# Shaping a nanobody against a RelE/ParE family toxin

The target is a bacterial RelE/ParE family toxin from a type II toxin-antitoxin system.

Target sequence: MTLPGTARVEAAPNFLANLEGAHAFFVLQDADTAAARLAKLKSELREMVAILSWSPGSGRPARFMGTKSAQTRLKTAAVEQLAEQAGLPSLREYVIDRHIVLYAHSDNTVVLLAIKHQRQLIYAADTLPNTD

Starting nanobody, numbered sequentially rather than by an antibody scheme: EVQLVESGGGLVQPGGSLRLSCTASGMISDVNIMGWYRQAPGNQRELAATILGDGRTKYADSVKGRFTISRDKNTVYLQMNSLKPEDTAVYYCHLWELLSIVRQEHYWGQGTQVTVSS

The two are predicted to dock like this:
């Protein structure tokens, strides 16, 4: 049930998969600190959820869709499909320390689509073998 | 189990003031939001005021400048000044826990009646 005056925030399967990828990356960098880094990221993401629930437009407009080269457009096609599947009018990015979250929204709904490290050029938006 | 205990409602004349308080007890997540919602007879429950973890506040347009929300740990307060008959409602304390990115819990007080009448 959506609270009066707030937007519903949901996480797409791709966002959750990206978060698992971030955890795996933290382990590869330093297994001893990986759990603490993930816990910190998750806490920051929960803070983001609260902010987006009250103000879905708090992020910046997604810029990877703009005046990109043809090669960049081919690399972002999977991300564009995620945005289309959400069927929401606005596509934005929210910056959290060293990560960026891609999300779609309306006035009353937010769908978290992907998360990447700031140094990654594109979001990972793999077509999963089973989406059901 | 989280419990919310409200106090401070009552009957007041137009132009008067009341201060509501609500204390949350139990194990409460580090990321949580407290606030006040209100419901007049025949209406849907609506936001009156809420306060975020970083201290930022949000108010319904109908109460801006008259109501002030504040928070001290697990206790939230609503100072209501310049009360009008249209503020008459049951006021509910609300706790919103963000337990994970996908799991949230909402808790409501039992409500306290505020009646503004001459």
């Amino acid at each position: 049930m959506t609270l009066p005056g707030t937007a519903r925030v949901e996480a797409a399967p791709n966002f959750l998969a990206n978060l698992e990828g971030a955890h795996a990356f933290f382990v590869l960098q330093d297994a001893d600190t990986a759990a603490a880094r993930l816990a910190k990221l998750k806490s920051e993401l929960r803070e983001m959820v609260a902010i987006l629930s009250w103000s879905p437009g708090s992020g910046r407009p997604a810029r990877f869709m703009g005046t990109k080269s043809a090669q960049t457009r081919l690399k972002t096609a999977a991300v564009e499909q995620l945005a289309e599947q959400a069927g929401l009018p606005s596509l934005r990015e929210y910056v959290i320390d060293r990560h960026i979250v891609l999300y779609a929204h309306s006035d009353n709904t937010v769908v978290l689509l992907a998360i990447k490290h700031q140094r990654q050029l594109i979001y990972a938006a793999d077509t999963l073998p089973n989406t059901d | 189990e989280v419990q919310l205990v409200e106090s401070g409602g009552g009957l007041v004349q137009p132009g008067g003031s009341l201060r509501l308080s609500c204390t949350a007890s139990g194990m409460i997540s580090d990321v949580n939001i407290m606030g006040w919602y209100r419901q007049a007879p025949g209406n849907q429950r609506e936001l009156a005021a809420t306060i975020l973890g970083d201290g930022r506040t949000k108010y319904a347009d109908s109460v801006k400048g008259r109501f002030t929300i504040s928070r001290d740990k697990n206790t939230v307060y609503l100072q209501m000044n310049s009360l009008k008959p249209e503020d008459t409602a049951v006021y509910y304390c609300h706790l919103w826990e963000l337990l994970s990115i996908v799991r949230q819990e909402h808790y409501w007080g039992q409500g306290t009646q505020v009646t503004v009448s001459s």

All structures and outcomes here come from comparing computed models of the interface, not from measurement.

## The loops facing target Arg46, Ala50 and Trp54

The first candidate carries Asp30Thr in CDR1 and Arg56Ile in CDR2, and the predicted verdict is an impaired binder. In the starting design, Asp30 forms a salt bridge with Arg46 on a target helix, while Arg56 grazes target Ile51. The variant cannot be placed confidently on the target, so its contacts are unknown. Losing the charge pair is a plausible cost, though either swap could be responsible. The starting design remains the incumbent, the best so far.

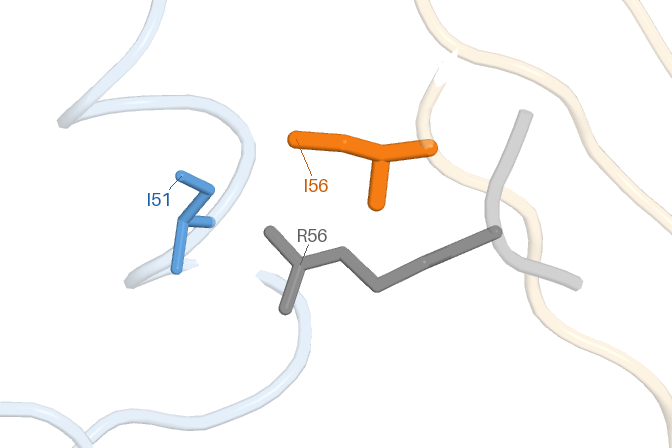
Arg56Ile beside target Ile51, with the old side chain in gray, the new one in orange and the target in blue. Here and below, any dashes link polar atoms that lie close in one sampled model; only those that persist from model to model count as bonds in the text.

With Ser29Leu in CDR1 and Thr50Ser in CDR2, the binder is predicted to fall far short of the incumbent. Ser29 only brushes target Arg46, whereas Thr50 rests against target Trp54. No reliable arrangement emerges for the variant. Serine lacks threonine's methyl group and may offer the indole ring less surface, while leucine puts a hydrophobic group near a charged one.

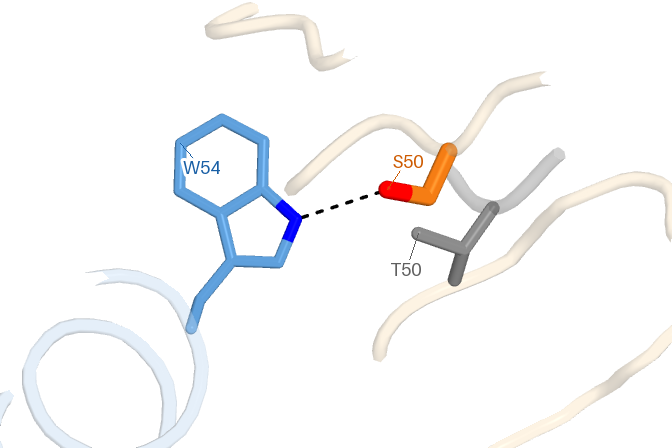
Thr50Ser beside target Trp54.

Ile33Pro in CDR1, together with His106Thr in CDR3, is expected to weaken binding greatly. Ile33 lies against target Ala50, and His106 against Leu3 in the target's N-terminal loop. The new binding geometry is uncertain. Proline restricts the backbone and removes an amide hydrogen, which could distort CDR1, and threonine may cover Leu3 less well than a ring does.

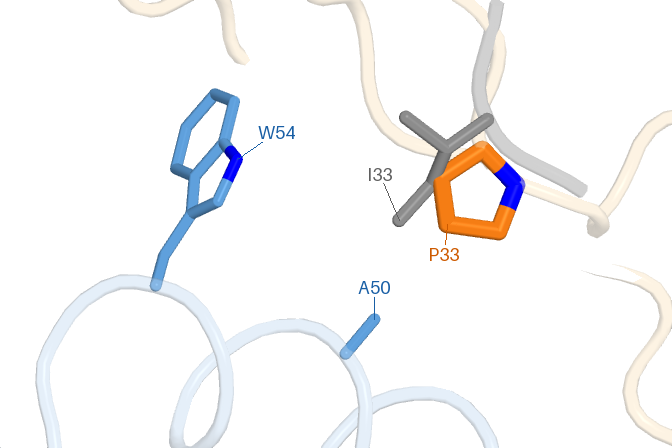
Ile33Pro with target Ala50 and Trp54.

For Ser29Asp combined with Leu52Val in CDR2, the computed verdict is a severely impaired binder. The original side chains only skim the target, Ser29 at Arg46 and Leu52 at Trp54. An aspartate near an arginine looks attractive, yet the variant finds no convincing placement. Such marginal contacts do not explain so large a loss.

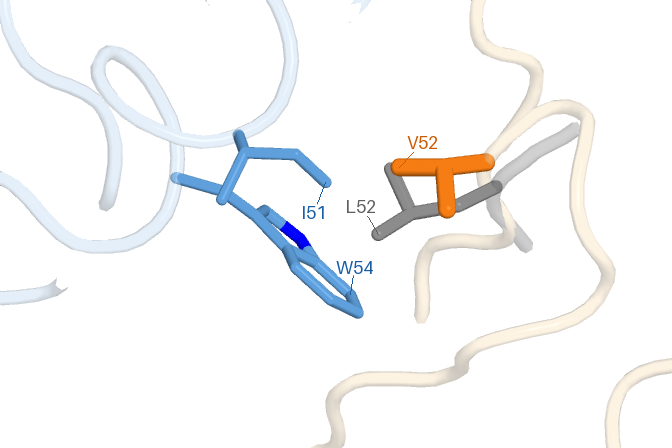
Leu52Val with target Ile51 and Trp54.

Carrying Ser29Asn and the CDR2 swap Lys58Leu, the modelled binder trails the incumbent by a wide margin. Ser29 sits at the fringe of target Arg46, and Lys58 lies along target Trp54. Lysine offers an aromatic ring a long, flexible chain with a charged tip, which leucine may be unable to replace. Without a dependable model of the complex, this remains an inference.

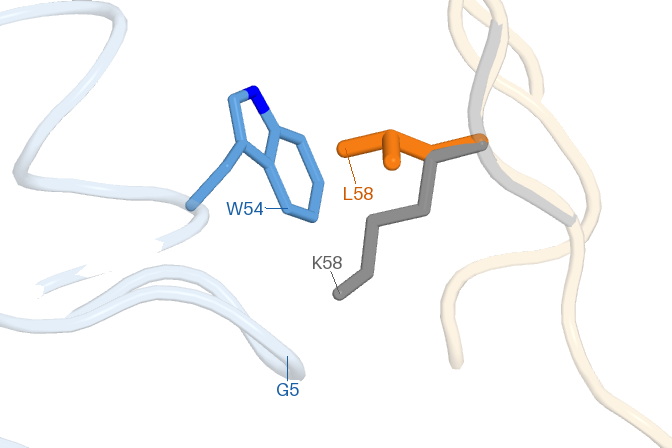
Lys58Leu, laid onto the earlier design's pose, with target Gly5 and Trp54.

## Between the target's helix and its N-terminal loop

The prediction for Ile33Leu with His106Asp is much stronger binding. The nanobody shifts on the target. Where Ile33 met target Ala50, Leu33 meets Thr6 and Trp54, and where His106 met target Leu3, Asp106 only grazes Thr6.

Elsewhere, binder Tyr37 reaches target Gly5, binder Trp96 gains target Val49, and binder Lys58 donates a hydrogen bond to the backbone of target Trp54. In exchange, binder His94 and Trp108 release target Leu3, and binder Leu98 releases target Ala50. The benefit probably comes from this overall reseating, and neither swap can be credited alone. Both are carried forward in the new incumbent.

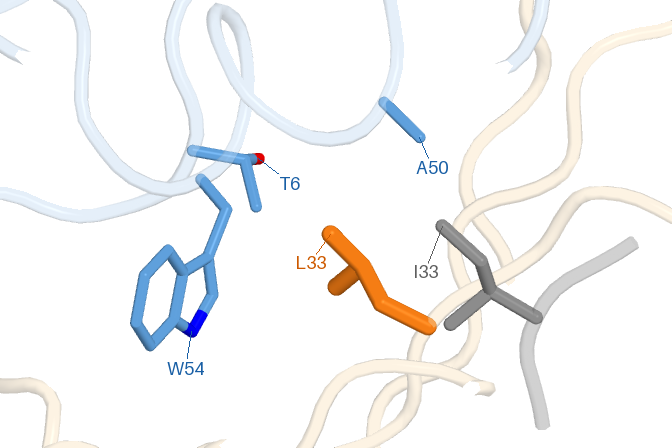
Ile33Leu with target Thr6, Ala50 and Trp54.

## CDR1 and CDR2 along the helix

The next candidate pairs Val31Thr in CDR1 with Tyr59Asp in CDR2, and is predicted to be a much poorer binder. Val31 leans on target Arg46, while Tyr59 lightly touches target Leu3. The variant's position is unresolved. Both swaps add polarity, which may suit neither the hydrocarbon stem of the arginine nor the leucine.

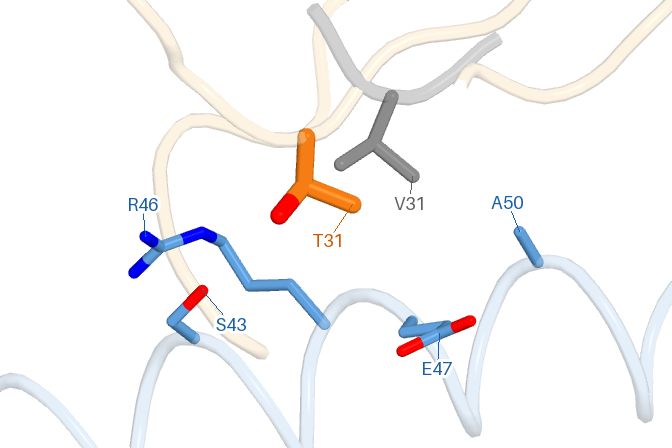
Val31Thr with target Ser43, Arg46, Glu47 and Ala50.

With Leu33Phe and Leu52Phe in place, the binder is computed to perform far below the incumbent. Both leucines contact target Trp54, and both phenylalanines keep that contact. Phe33 loses target Thr6, however, while Phe52 spreads onto target Ala50 and Ile51. The rigid rings may fit this space less comfortably, and touching more of the target does not guarantee a better interface.

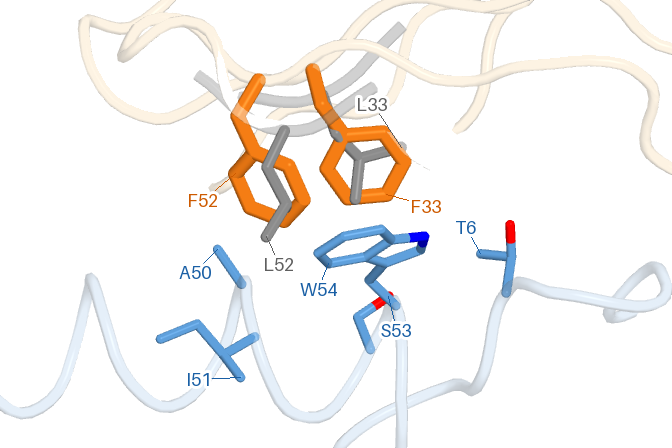
Leu33Phe and Leu52Phe with target Thr6, Ala50, Ile51, Ser53 and Trp54.

The neighbouring CDR2 swaps Arg56Lys and Thr57Leu are expected to weaken binding sharply. In the incumbent, Arg56 lies across target Ile51 and Trp54, and Thr57 just reaches Trp54. The variant yields no trustworthy complex. Lysine preserves the charge but lacks the flat guanidinium group that can lie against an indole, and leucine might alter the local backbone.

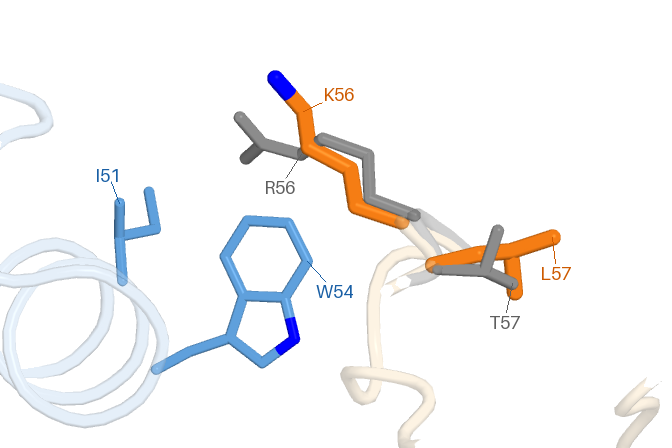
Arg56Lys and Thr57Leu, laid onto the earlier design's pose, with target Ile51 and Trp54.

## CDR3 and the target's strand

For Val102Arg with Gln104Tyr, both in CDR3, the predicted verdict is a greatly impaired binder. Val102 sits against target Ala11, while Gln104 contacts target Val9 and hydrogen-bonds to its backbone. The new side chains cannot be located with confidence. A long, charged arginine may be a poor match for the small nonpolar contact, and tyrosine is unlikely to reproduce glutamine's bonding geometry.

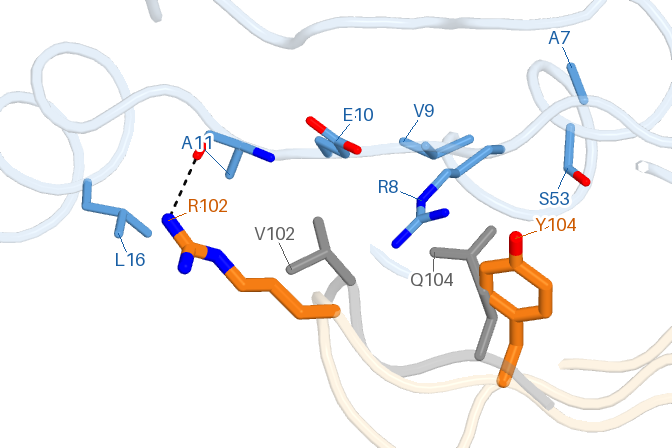
Val102Arg and Gln104Tyr with target Arg8, Val9, Glu10 and Ala11.

## Around target Thr6, Val49 and Trp54

With Lys58Phe and the CDR3 swap Trp96His, the modelled binder ranks far behind the incumbent. Lys58 touches target Leu3 and Trp54 and bonds to the latter's backbone, which a phenylalanine side chain cannot do. Trp96 spans target Val49, Ala50 and Ser53, a patch that the smaller, more polar histidine would probably cover less well. The variant has no well-defined placement to confirm either explanation.

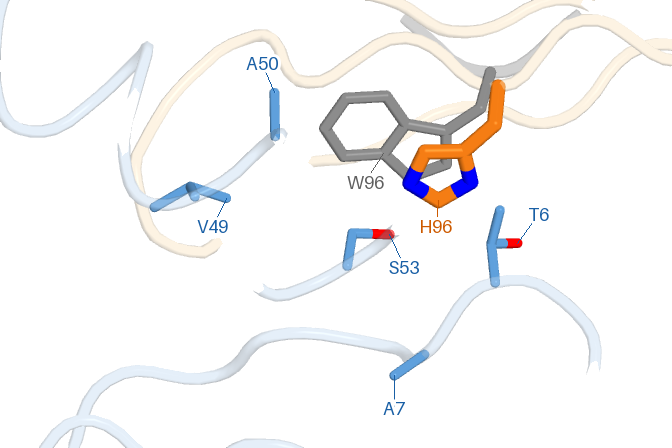
Trp96His, laid onto the earlier design's pose, with target Thr6, Ala7, Val49, Ala50 and Ser53.

Leu33Ile, joined by Arg103Asp in CDR3, is predicted to strengthen binding. The restored isoleucine keeps leucine's contacts with target Thr6 and Trp54, so those contacts do not require leucine. Binder Trp96 also gains target Thr6. Position 103 makes no lasting contact as either arginine or aspartate. Its charge reversal might act through loop shape or longer-range electrostatics, but the contacts leave the cause open. This candidate becomes the incumbent, with both swaps kept.

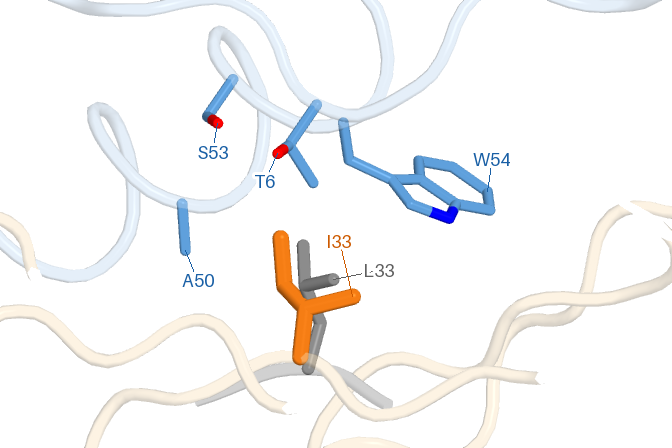
Leu33Ile with target Thr6, Ala50, Ser53 and Trp54.

The candidate with Thr57Val and Trp96Tyr is computed to be a far weaker binder. Position 57 skims target Trp54 before and after. Tyr96 keeps target Thr6 and Ser53 and adds hydrogen bonds to Ser53 and the Ala7 backbone, but gives up Val49 and Ala50.

Binder Asp106 gains a salt bridge with target Arg8, and binder Leu98 regains target Ala50. Meanwhile, binder Ile33 loses target Thr6, and binder Val102 loses target Val9 and Ala11. The new polar bonds apparently do not repay the lost nonpolar packing, perhaps because polar groups must shed water before they can pair.

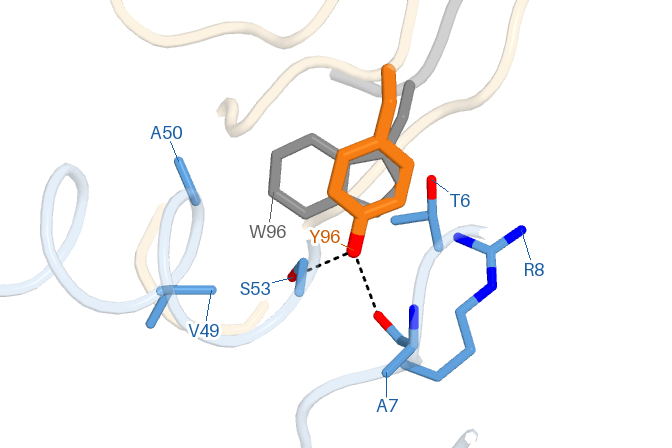
Trp96Tyr with target Thr6, Ala7, Arg8, Val49, Ala50 and Ser53.

With Arg56Tyr and the CDR3 swap Leu99Gln, the binder is predicted to underperform the incumbent heavily. Tyr56 rests on target Trp54 as arginine did, and Gln99, like leucine, scarcely reaches target Arg46. Binder Leu52 even gains target Ile51. These contacts do not account for the decline, although losing the positive charge at position 56 might contribute.

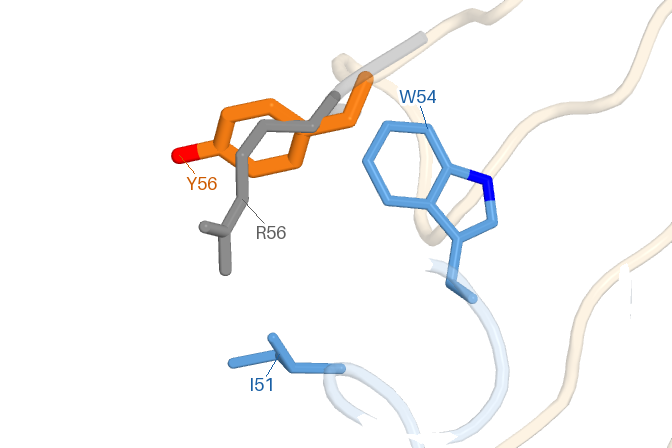
Arg56Tyr with target Ile51 and Trp54.

Trp96Phe with Leu98Ser, both in CDR3, is expected to weaken binding greatly. Phe96 retains target Ser53 but loses Thr6, Val49 and Ala50. Ser98 preserves the backbone hydrogen bond to target Arg46 but loses leucine's packing against Arg46 and Val49.

The surrounding contacts also rearrange. Binder Ile33 moves from target Thr6 to Ala50, binder Val31 gains target Glu47, and binder Gln104 adds a backbone hydrogen bond to target Arg8. Binder Ile101 and Val102 let go of target Lys42 and Val9, respectively. Shrinking both side chains probably removes too much hydrophobic cover from the helix, and the incumbent stands.

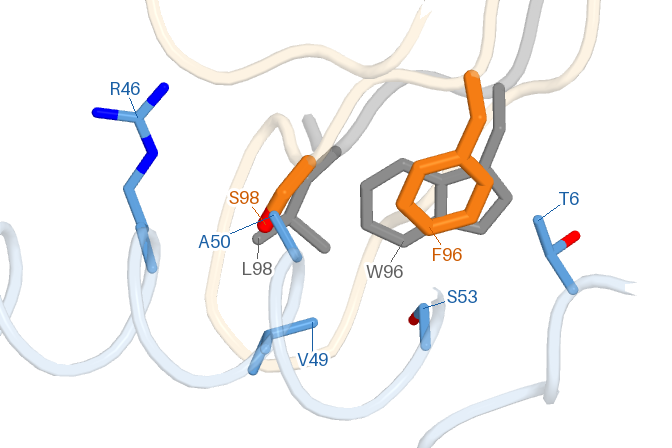
Trp96Phe and Leu98Ser with target Thr6, Arg46, Val49, Ala50 and Ser53.

## The interface as a whole

The best design overall is the candidate made by Leu33Ile and Arg103Asp. Because position 33 has returned to isoleucine, it differs from the start only by Arg103Asp and His106Asp. It is predicted to bind far better than the starting nanobody, with moderate confidence in the modelled interface.

Final sequence: EVQLVESGGGLVQPGGSLRLSCTASGMISDVNIMGWYRQAPGNQRELAATILGDGRTKYADSVKGRFTISRDKNTVYLQMNSLKPEDTAVYYCHLWELLSIVDQEDYWGQGTQVTVSS

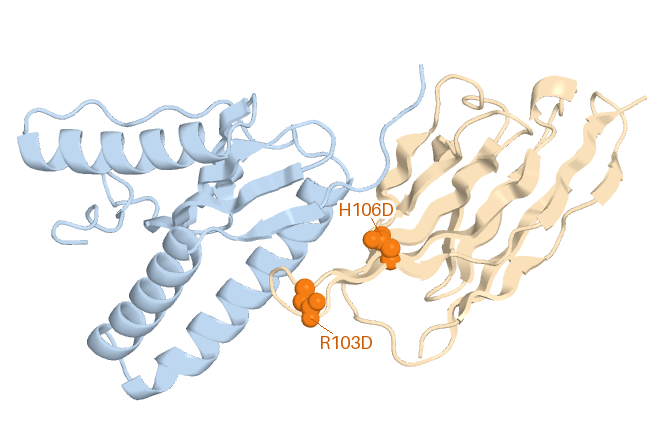
The final complex, with the target in pale blue, the binder in pale orange and the changed side chains, Asp103 and Asp106, as orange spheres.

The predictions favor a binder that covers the target helix with large hydrophobic side chains. Binder Trp96 spans target Thr6, Val49, Ala50 and Ser53, binder Leu98 covers target Arg46 and Val49, and binder Ile101 meets target Lys42 and Leu45. Around target Trp54, they favor aliphatic binder residues at 33 and 52, alongside Arg56 and a Lys58 able to bond to the target backbone.

Target Arg46 is matched in the model by a hydrogen bond from binder Ser29, a salt bridge from Asp30 and nonpolar contact from Val31. At the target strand from Val9 to Ala11, the favored partners are the binder's compact Val102 and hydrogen-bonding Gln104. Framework residues Tyr37 and Leu47 meet target Gly5 and Leu3, respectively. Aspartates at binder positions 103 and 106 accompany the predicted gains, although neither is a main contact.

Since the swaps come in pairs, the cautions apply to combinations. The predictions disfavor those that shrink binder Trp96 or Leu98, replace Arg56 or Lys58, put aromatic rings at both 33 and 52, or enlarge the residues facing the strand. They also argue against trading broad nonpolar packing for extra hydrogen bonds.